A cysteine, the second of an adjacent pair, sits in an exposed-looking stretch of loop on the conjugal transfer protein of Anaeromassilibacillus sp. An172, a few residues from a run of leucines. This protein is our target, and the binder is a nanobody. Every structure and every change in binding here is computed, not measured.

Target sequence: MVIKITPKQSKRINALIKKLCCNYVDGSCLLLDDGEEHACVQCISRYGIYCNYFKNAVLPADRELFAEIMQPSRQKRCQICKSYFVPRAKNQRYCPNCAAVQKRKKAAERQRRKRAVQSQAGFRVQP

Starting nanobody, numbered sequentially rather than by an antibody scheme: EVQLVESGGGLVQPGGSLRLSCVGSGRTFRVDLWGWYRQAPGQEPEFLARIAKSGRTRYADSVKGRFTISRDLAKSTVYLQMDYLKPEDTAVYYCNAYIKATTTAAWGQGTQVTVSS

In silico complex, binder last:
Amino acid sequence: MVIKITPKQSKRINALIKKLCCNYVDGSCLLLDDGEEHACVQCISRYGIYCNYFKNAVLPADRELFAEIMQPSRQKRCQICKSYFVPRAKNQRYCPNCAAVQKRKKAAERQRRKRAVQSQAGFRVQP
Amino acid sequence: EVQLVESGGGLVQPGGSLRLSCVGSGRTFRVDLWGWYRQAPGQEPEFLARIAKSGRTRYADSVKGRFTISRDLAKSTVYLQMDYLKPEDTAVYYCNAYIKATTTAAWGQGTQVTVSS
Repeated sequence: MVIKITPKQSKRINALIKKLCCNYVDGSCLLLDDGEEHACVQCISRYGIYCNYFKNAVLPADRELFAEIMQPSRQKRCQICKSYFVPRAKNQRYCPNCAAVQKRKKAAERQRRKRAVQSQAGFRVQP
Repeated sequence: EVQLVESGGGLVQPGGSLRLSCVGSGRTFRVDLWGWYRQAPGQEPEFLARIAKSGRTRYADSVKGRFTISRDLAKSTVYLQMDYLKPEDTAVYYCNAYIKATTTAAWGQGTQVTVSS
């Protein structure tokens, strides 16, 4: 049974394969190698998931893409960027990227307030 | 099936080299891919290198240029030449044999590589 994908998902799948699939070499697939080179069937496909190795071993490493394709009912919408993501905790409201940005903003604000209160000459403790 | 035995691990200084061997026995003609992985304590297993029947190879970015996988099919043996070793290369190294017909892999018991001054 062929799981359908969109063109946007296909581009993201191809990037994921190039990055993470240990069987991918310059468009070819080491799993299909029988003494001759053979193309990665997933990379040349635009309309569906055709490679079981990709589906089972590679796709799960991208939680957001996995949910878009395999688990659409588990998605939530990020309150900042409005992108769909799969929450890791019940009350998670931000996608991982936006959550990381918010964490960095709060840490910078905390450090700025700390410096404004302290009257110290010149030394920093962090490596 | 397929049984794998790694050897060649040991203690080496930073910048040094080691050559790991993996001898397969049993139905090794069924193996489609030979590969190497490693695992340091408290970390997930890391893919290092894979070699197909055609001789084509793939390496993880972390070891590309320093590690070389090769094989001798007549001896059912796969090698990992490791050069310019760093302390972060310290791990247990595993040989892997993948059989696509059954979607299964055989693993060796591992060989310890320690890179320390």

In the starting model, binder F47, R50 and R58 gather around that cysteine, target C22. Binder L33, Y98 and K100 lie against target L31, while S54 and R56 in CDR2 reach target D33 and E37 respectively. This design is the current lead as we begin.

Is it correct to say that L33I+S54Q+T103G outperforms the current lead? No, it is predicted to underperform. Binder L33 in CDR1 rests on target L30 and L31, S54 hydrogen-bonds to target D33, and T103 in CDR3 has no lasting partner. The variant finds no reliable pose, so we cannot see which contact gives way.

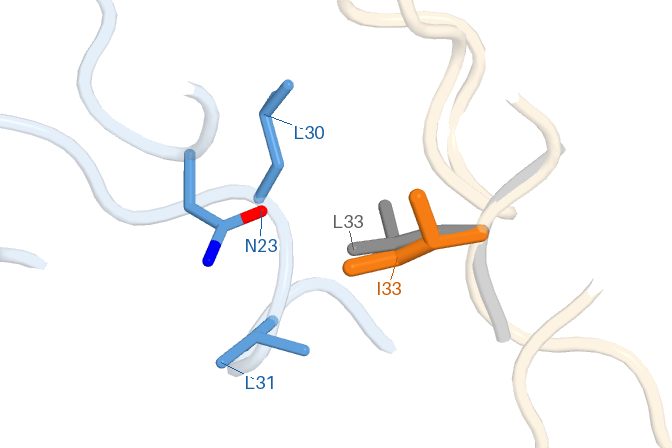
L33I on the earlier pose near target N23, L30 and L31, with the old side chain gray, the new one orange and target residues blue. Here and below, any dashes link polar atoms that lie close in one sampled model; the description keeps to bonds found in a majority of the models.

Does L33I+A52L leave binding better or worse? Worse, by prediction, with no dependable placement. Binder A52 in CDR2 fits against target L30 and D33. Leucine may sit poorly beside that charged aspartate, though L33I could also be responsible.

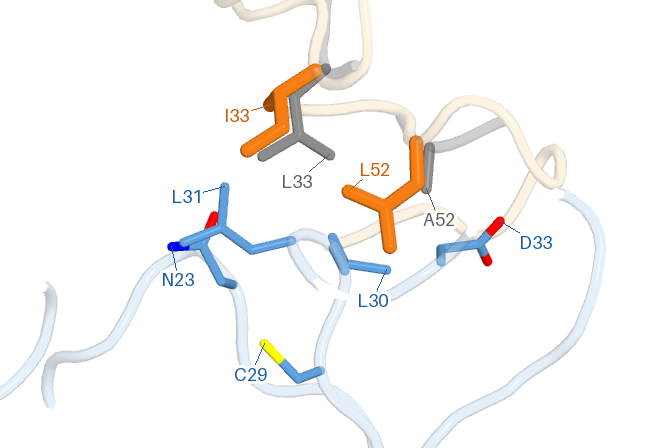
L33I+A52L on the earlier pose near target L30, L31 and D33.

Would you expect L33G+R50M+T57N to push affinity up or down? Down, in the model, and the docking becomes uncertain. Glycine removes the side chain covering target L30 and L31, and methionine cannot reproduce the hydrogen bond from binder R50 to target N23. Binder T57 only grazes target V25, making it a less likely cause.

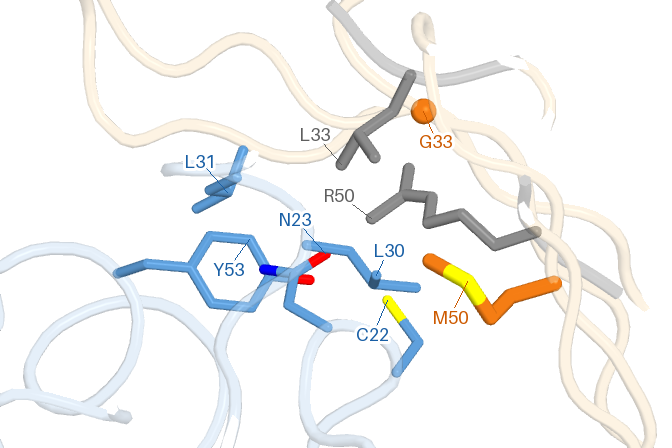
R50M and L33G near target C22, N23, L30 and L31.

Does L33F+K53P+R56I make the binder stickier? No, it is predicted to be less sticky, and no clear pose emerges. Isoleucine cannot supply binder R56's salt bridge to target E37 or its hydrogen bond to target S28. Proline may also distort CDR2 where K53 meets target D34, and phenylalanine adds bulk by the target leucines.

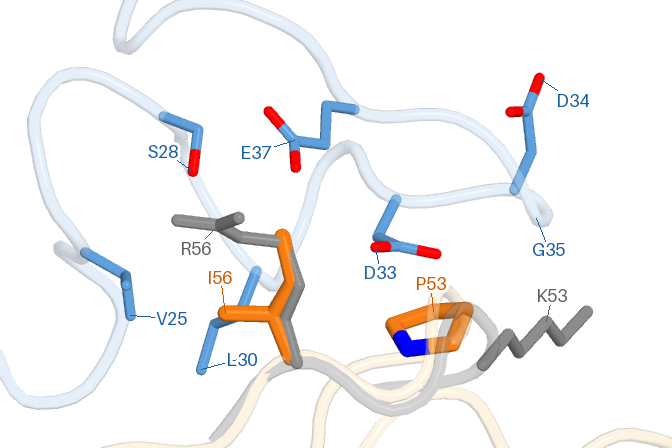
R56I and K53P on the earlier pose near target S28, D34 and E37.

What does L33I+K100L+T103G do to affinity? Predicted affinity increases, and this becomes the current lead. Binder I33 keeps both target leucines, L100 in CDR3 stays against target L31 without lysine's backbone hydrogen bond, and G103 has no lasting partner. Binder Y98 also gains target Y53. A nonpolar neighbor plausibly suits L31 better than a charged one, but the substitutions share the credit.

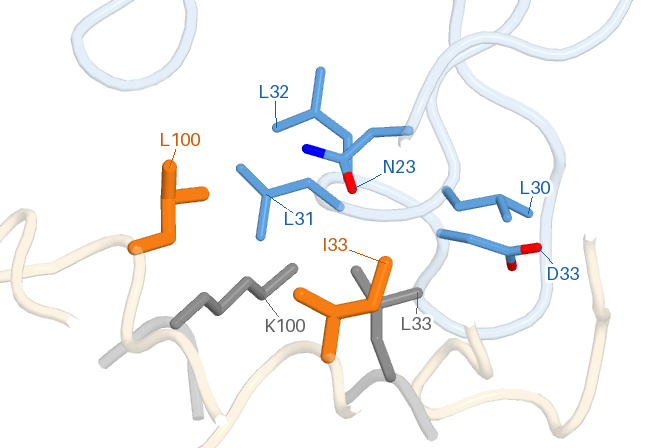
L33I and K100L near target L30, L31 and L32.

Would R56A+Y98A be a stronger or a weaker candidate? Weaker, the prediction suggests. Binder A56 gives up arginine's contacts with target S28, L30 and E37, while A98 in CDR3 still touches target Y53 but no longer L31. The binder shifts, and the new contacts it makes elsewhere apparently do not compensate for the shortened side chains.

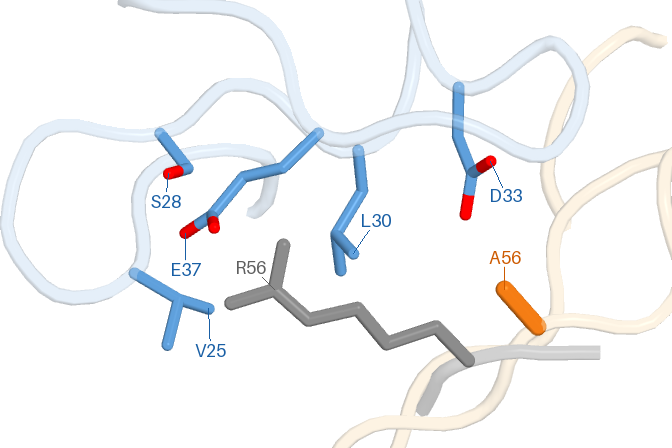
R56A near target S28, L30 and E37.

Can we say that D32E+I33P+S54P outperforms the current lead? No, its modelled binding falls short. The binder moves, taking P33 from the target leucines to target C22 and Y53. Binder P54 loses serine's hydrogen bond to target D33, and E32 loses a faint contact with target L31. A new salt bridge from binder E44 to target K19 is evidently not enough.

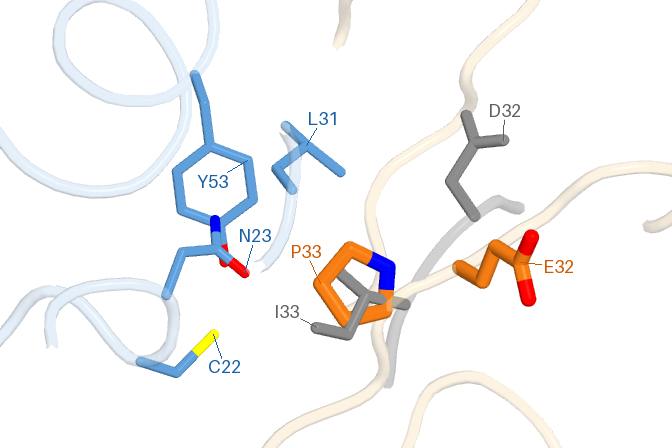
I33P and D32E near target C22, L31 and Y53, with the old binder laid onto the new pose.

Is binding better or worse with I33L+L100K? It is predicted to be worse. This round restores two starting residues while keeping G103. Binder L33 touches the same leucines, and K100 regains its hydrogen bond to the backbone of target L31. So I33, L100 or both contribute to the earlier gain, and an extra hydrogen bond need not mean an improvement.

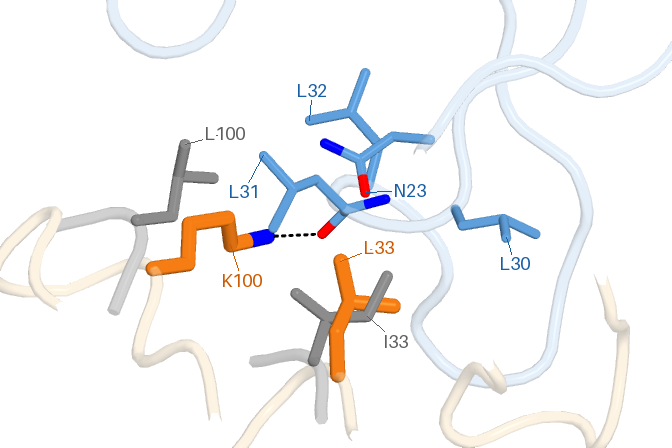
I33L+L100K near target L30, L31 and L32.

Which way does R50S+S54K push affinity? Sharply down, as computed, leaving no trustworthy pose. In the current lead, binder R50 lies against target C22 and hydrogen-bonds to target N23 and Y53, a span serine probably cannot cover. Lysine at 54 might seem a natural partner for target D33, but it does not rescue this variant.

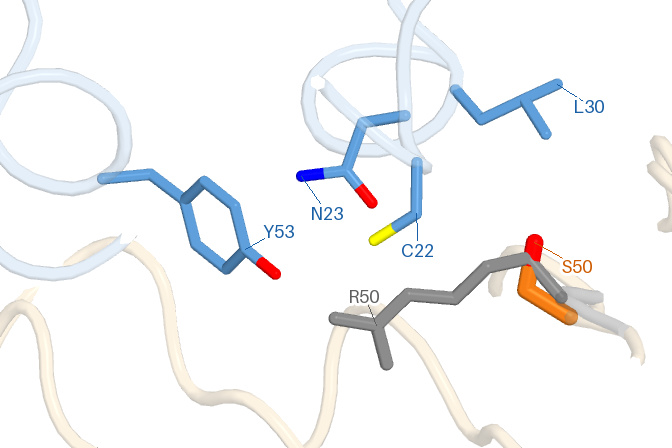
R50S on the earlier pose near target C22, N23 and Y53.

Is the binder stickier with K53R+R56K+Y98L? No, it is predicted to be much less sticky and has no settled placement. Binder K53 only brushes target D33. Lysine at 56 keeps the charge but lacks arginine's broad hydrogen-bonding group for target S28 and E37, while leucine removes the ring beside target L31 and Y53. Either loss could matter.

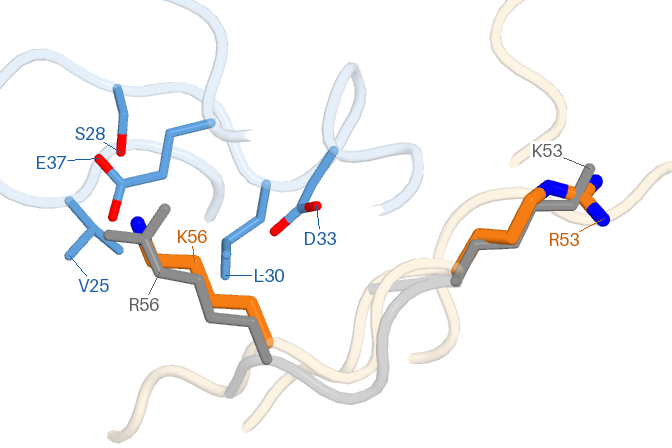
R56K and K53R on the earlier pose near target S28, D33 and E37.

How does K53F+Y98W affect affinity? Predicted affinity drops steeply, and the pose becomes unreliable. Tryptophan may be too large for binder Y98's place against target L31 and Y53, although phenylalanine also removes a positive charge near target D33.

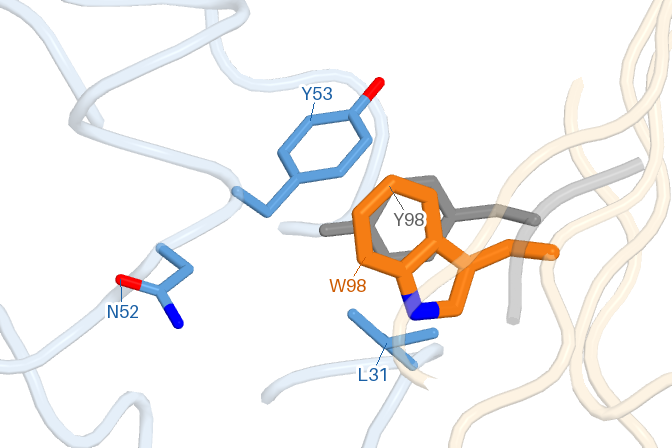
Y98W near target L31, N52 and Y53.

Is S54R+Y98W a stronger candidate or a weaker one? Far weaker in the model, again without a convincing pose. The shared tryptophan is now more suspect, but arginine also replaces the small binder serine that bonds to target D33, so neither substitution is isolated.

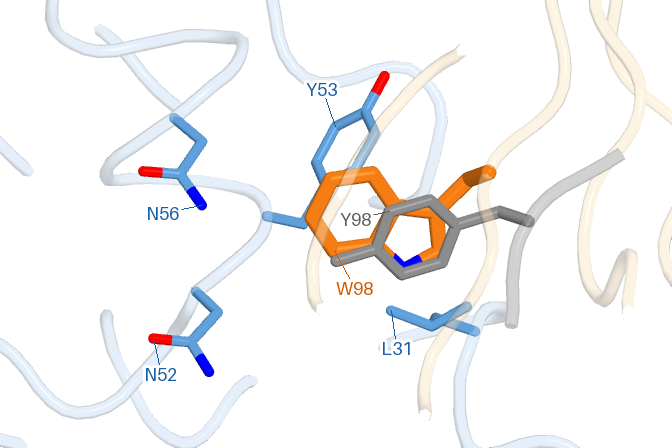
Y98W near target L31, N52, Y53 and N56.

Would it be correct to rank I33V+R50Q above the current lead? No, it is predicted to bind far worse, with no firm placement. Valine offers the target leucines less surface, and glutamine is shorter than arginine and uncharged. Every replacement of binder R50 has accompanied a lost pose, suggesting that its reach across target C22 and N23 matters.

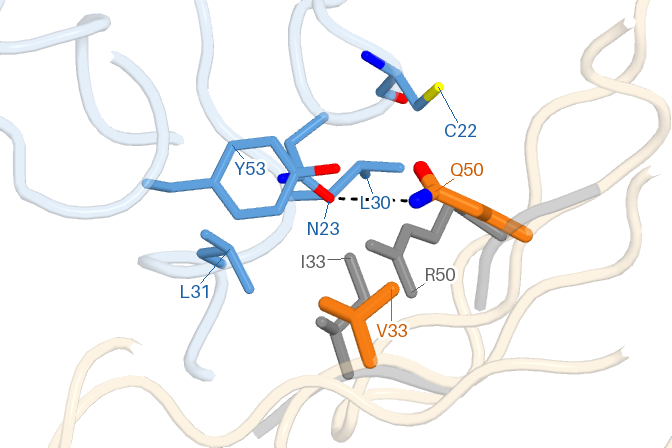
R50Q and I33V near target C22, N23, L30 and L31.

Will V31A+A52R leave binding better or worse? Better, by prediction, making it the current lead. Binder R52 forms a salt bridge with target D33 and hydrogen-bonds to target N23 and the backbone of L30 and L31. Position 31 in the binder's CDR1 has no lasting contact before or after. The pose shifts, moving binder I33 onto target Y53 and framework P45 onto target L20 and A61. The gain may reflect arginine's polar contacts, the new placement, or both.

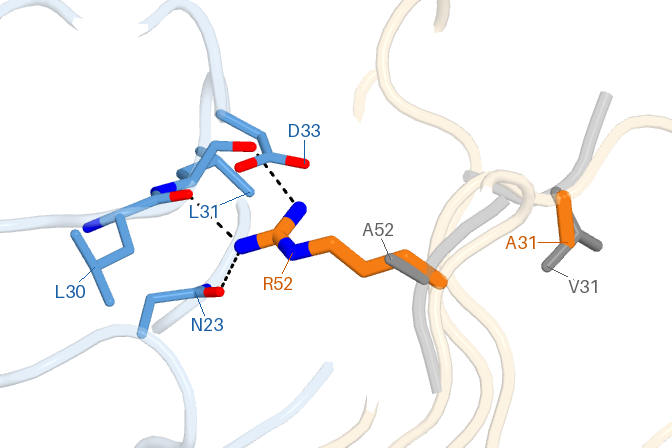
A52R and V31A near target N23, L30, L31 and D33, with the old binder laid onto the new pose.

Do you think I33V+R58E moves affinity up or down? Far down, the calculation says, and no credible pose remains. Binder R58 in CDR2 hydrogen-bonds to the backbone of target C22 and Y24, and glutamate cannot donate such bonds to carbonyl oxygens. Valine may also weaken the contact with target Y53.

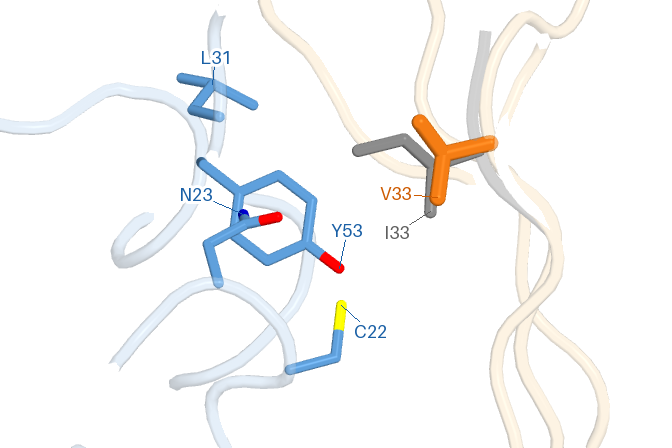
I33V on the earlier pose near target C22, L31 and Y53.

Does R52G+T104E give a stickier binder? Yes, it is predicted to be stickier, and it is carried forward. Binder G52 loses arginine's polar network and only skims target D33, while E104 in CDR3 loses threonine's faint contact with target N56. Those losses do not explain the gain. Elsewhere, binder I33 returns to target L31 and framework Y37 engages target L20, so glycine may let the surfaces settle differently.

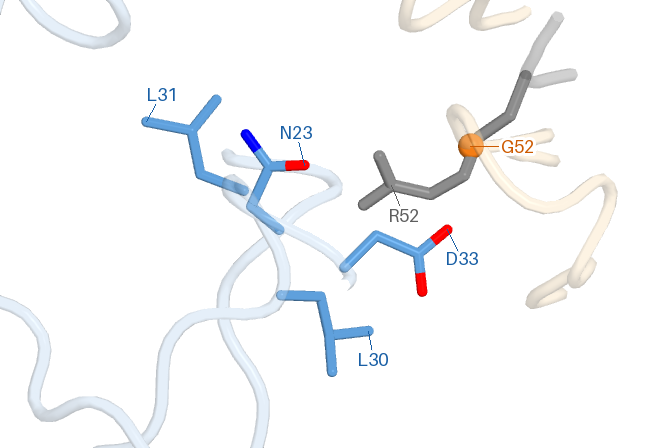
R52G near target N23, L30, L31 and D33.

That variant is the best overall, carrying V31A+L33I+A52G+K100L+T103G+T104E relative to the start. It is predicted to bind far better than the starting nanobody, with moderate confidence in the modelled interface.

Final sequence: EVQLVESGGGLVQPGGSLRLSCVGSGRTFRADIWGWYRQAPGQEPEFLARIGKSGRTRYADSVKGRFTISRDLAKSTVYLQMDYLKPEDTAVYYCNAYILATGEAAWGQGTQVTVSS

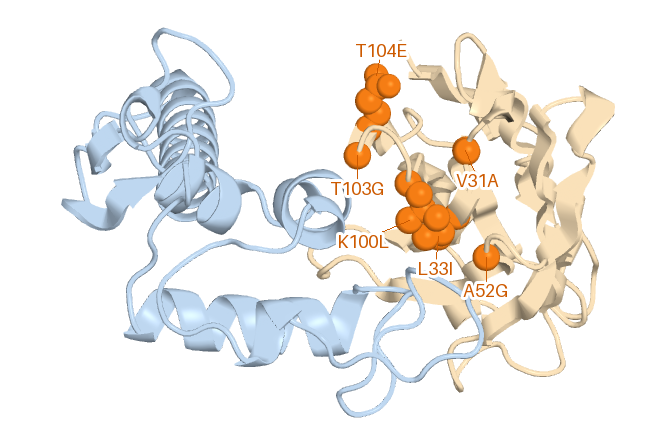
The final complex, with the target pale blue, the binder pale orange and side chains that differ from the start as orange spheres.

The predictions favor nonpolar cover for target L31, supplied by binder I33, L100 and Y98, with I33 and Y98 also meeting target Y53. Along the target's cysteine loop they favor long hydrogen-bond donors: binder R50 for N23 and the L30 backbone, and R58 for the backbone of C22 and Y24. Target D33 is served by a small polar S54 and a positive R56, its final salt-bridge partner. Binder position 52 is flexible in its demands, since both arginine and glycine appear in improved designs.

The binder's framework completes the modelled interface, with F47 on target C22, Y37 and P45 on target L20, E44 paired with target K19, and W107 against target A57 and A61. The predictions discourage replacing binder R50, S54, R56 or Y98, reversing the charge at 58, and putting proline at 33, 53 or 54. Because every round combines substitutions, these preferences are inferences about individual positions.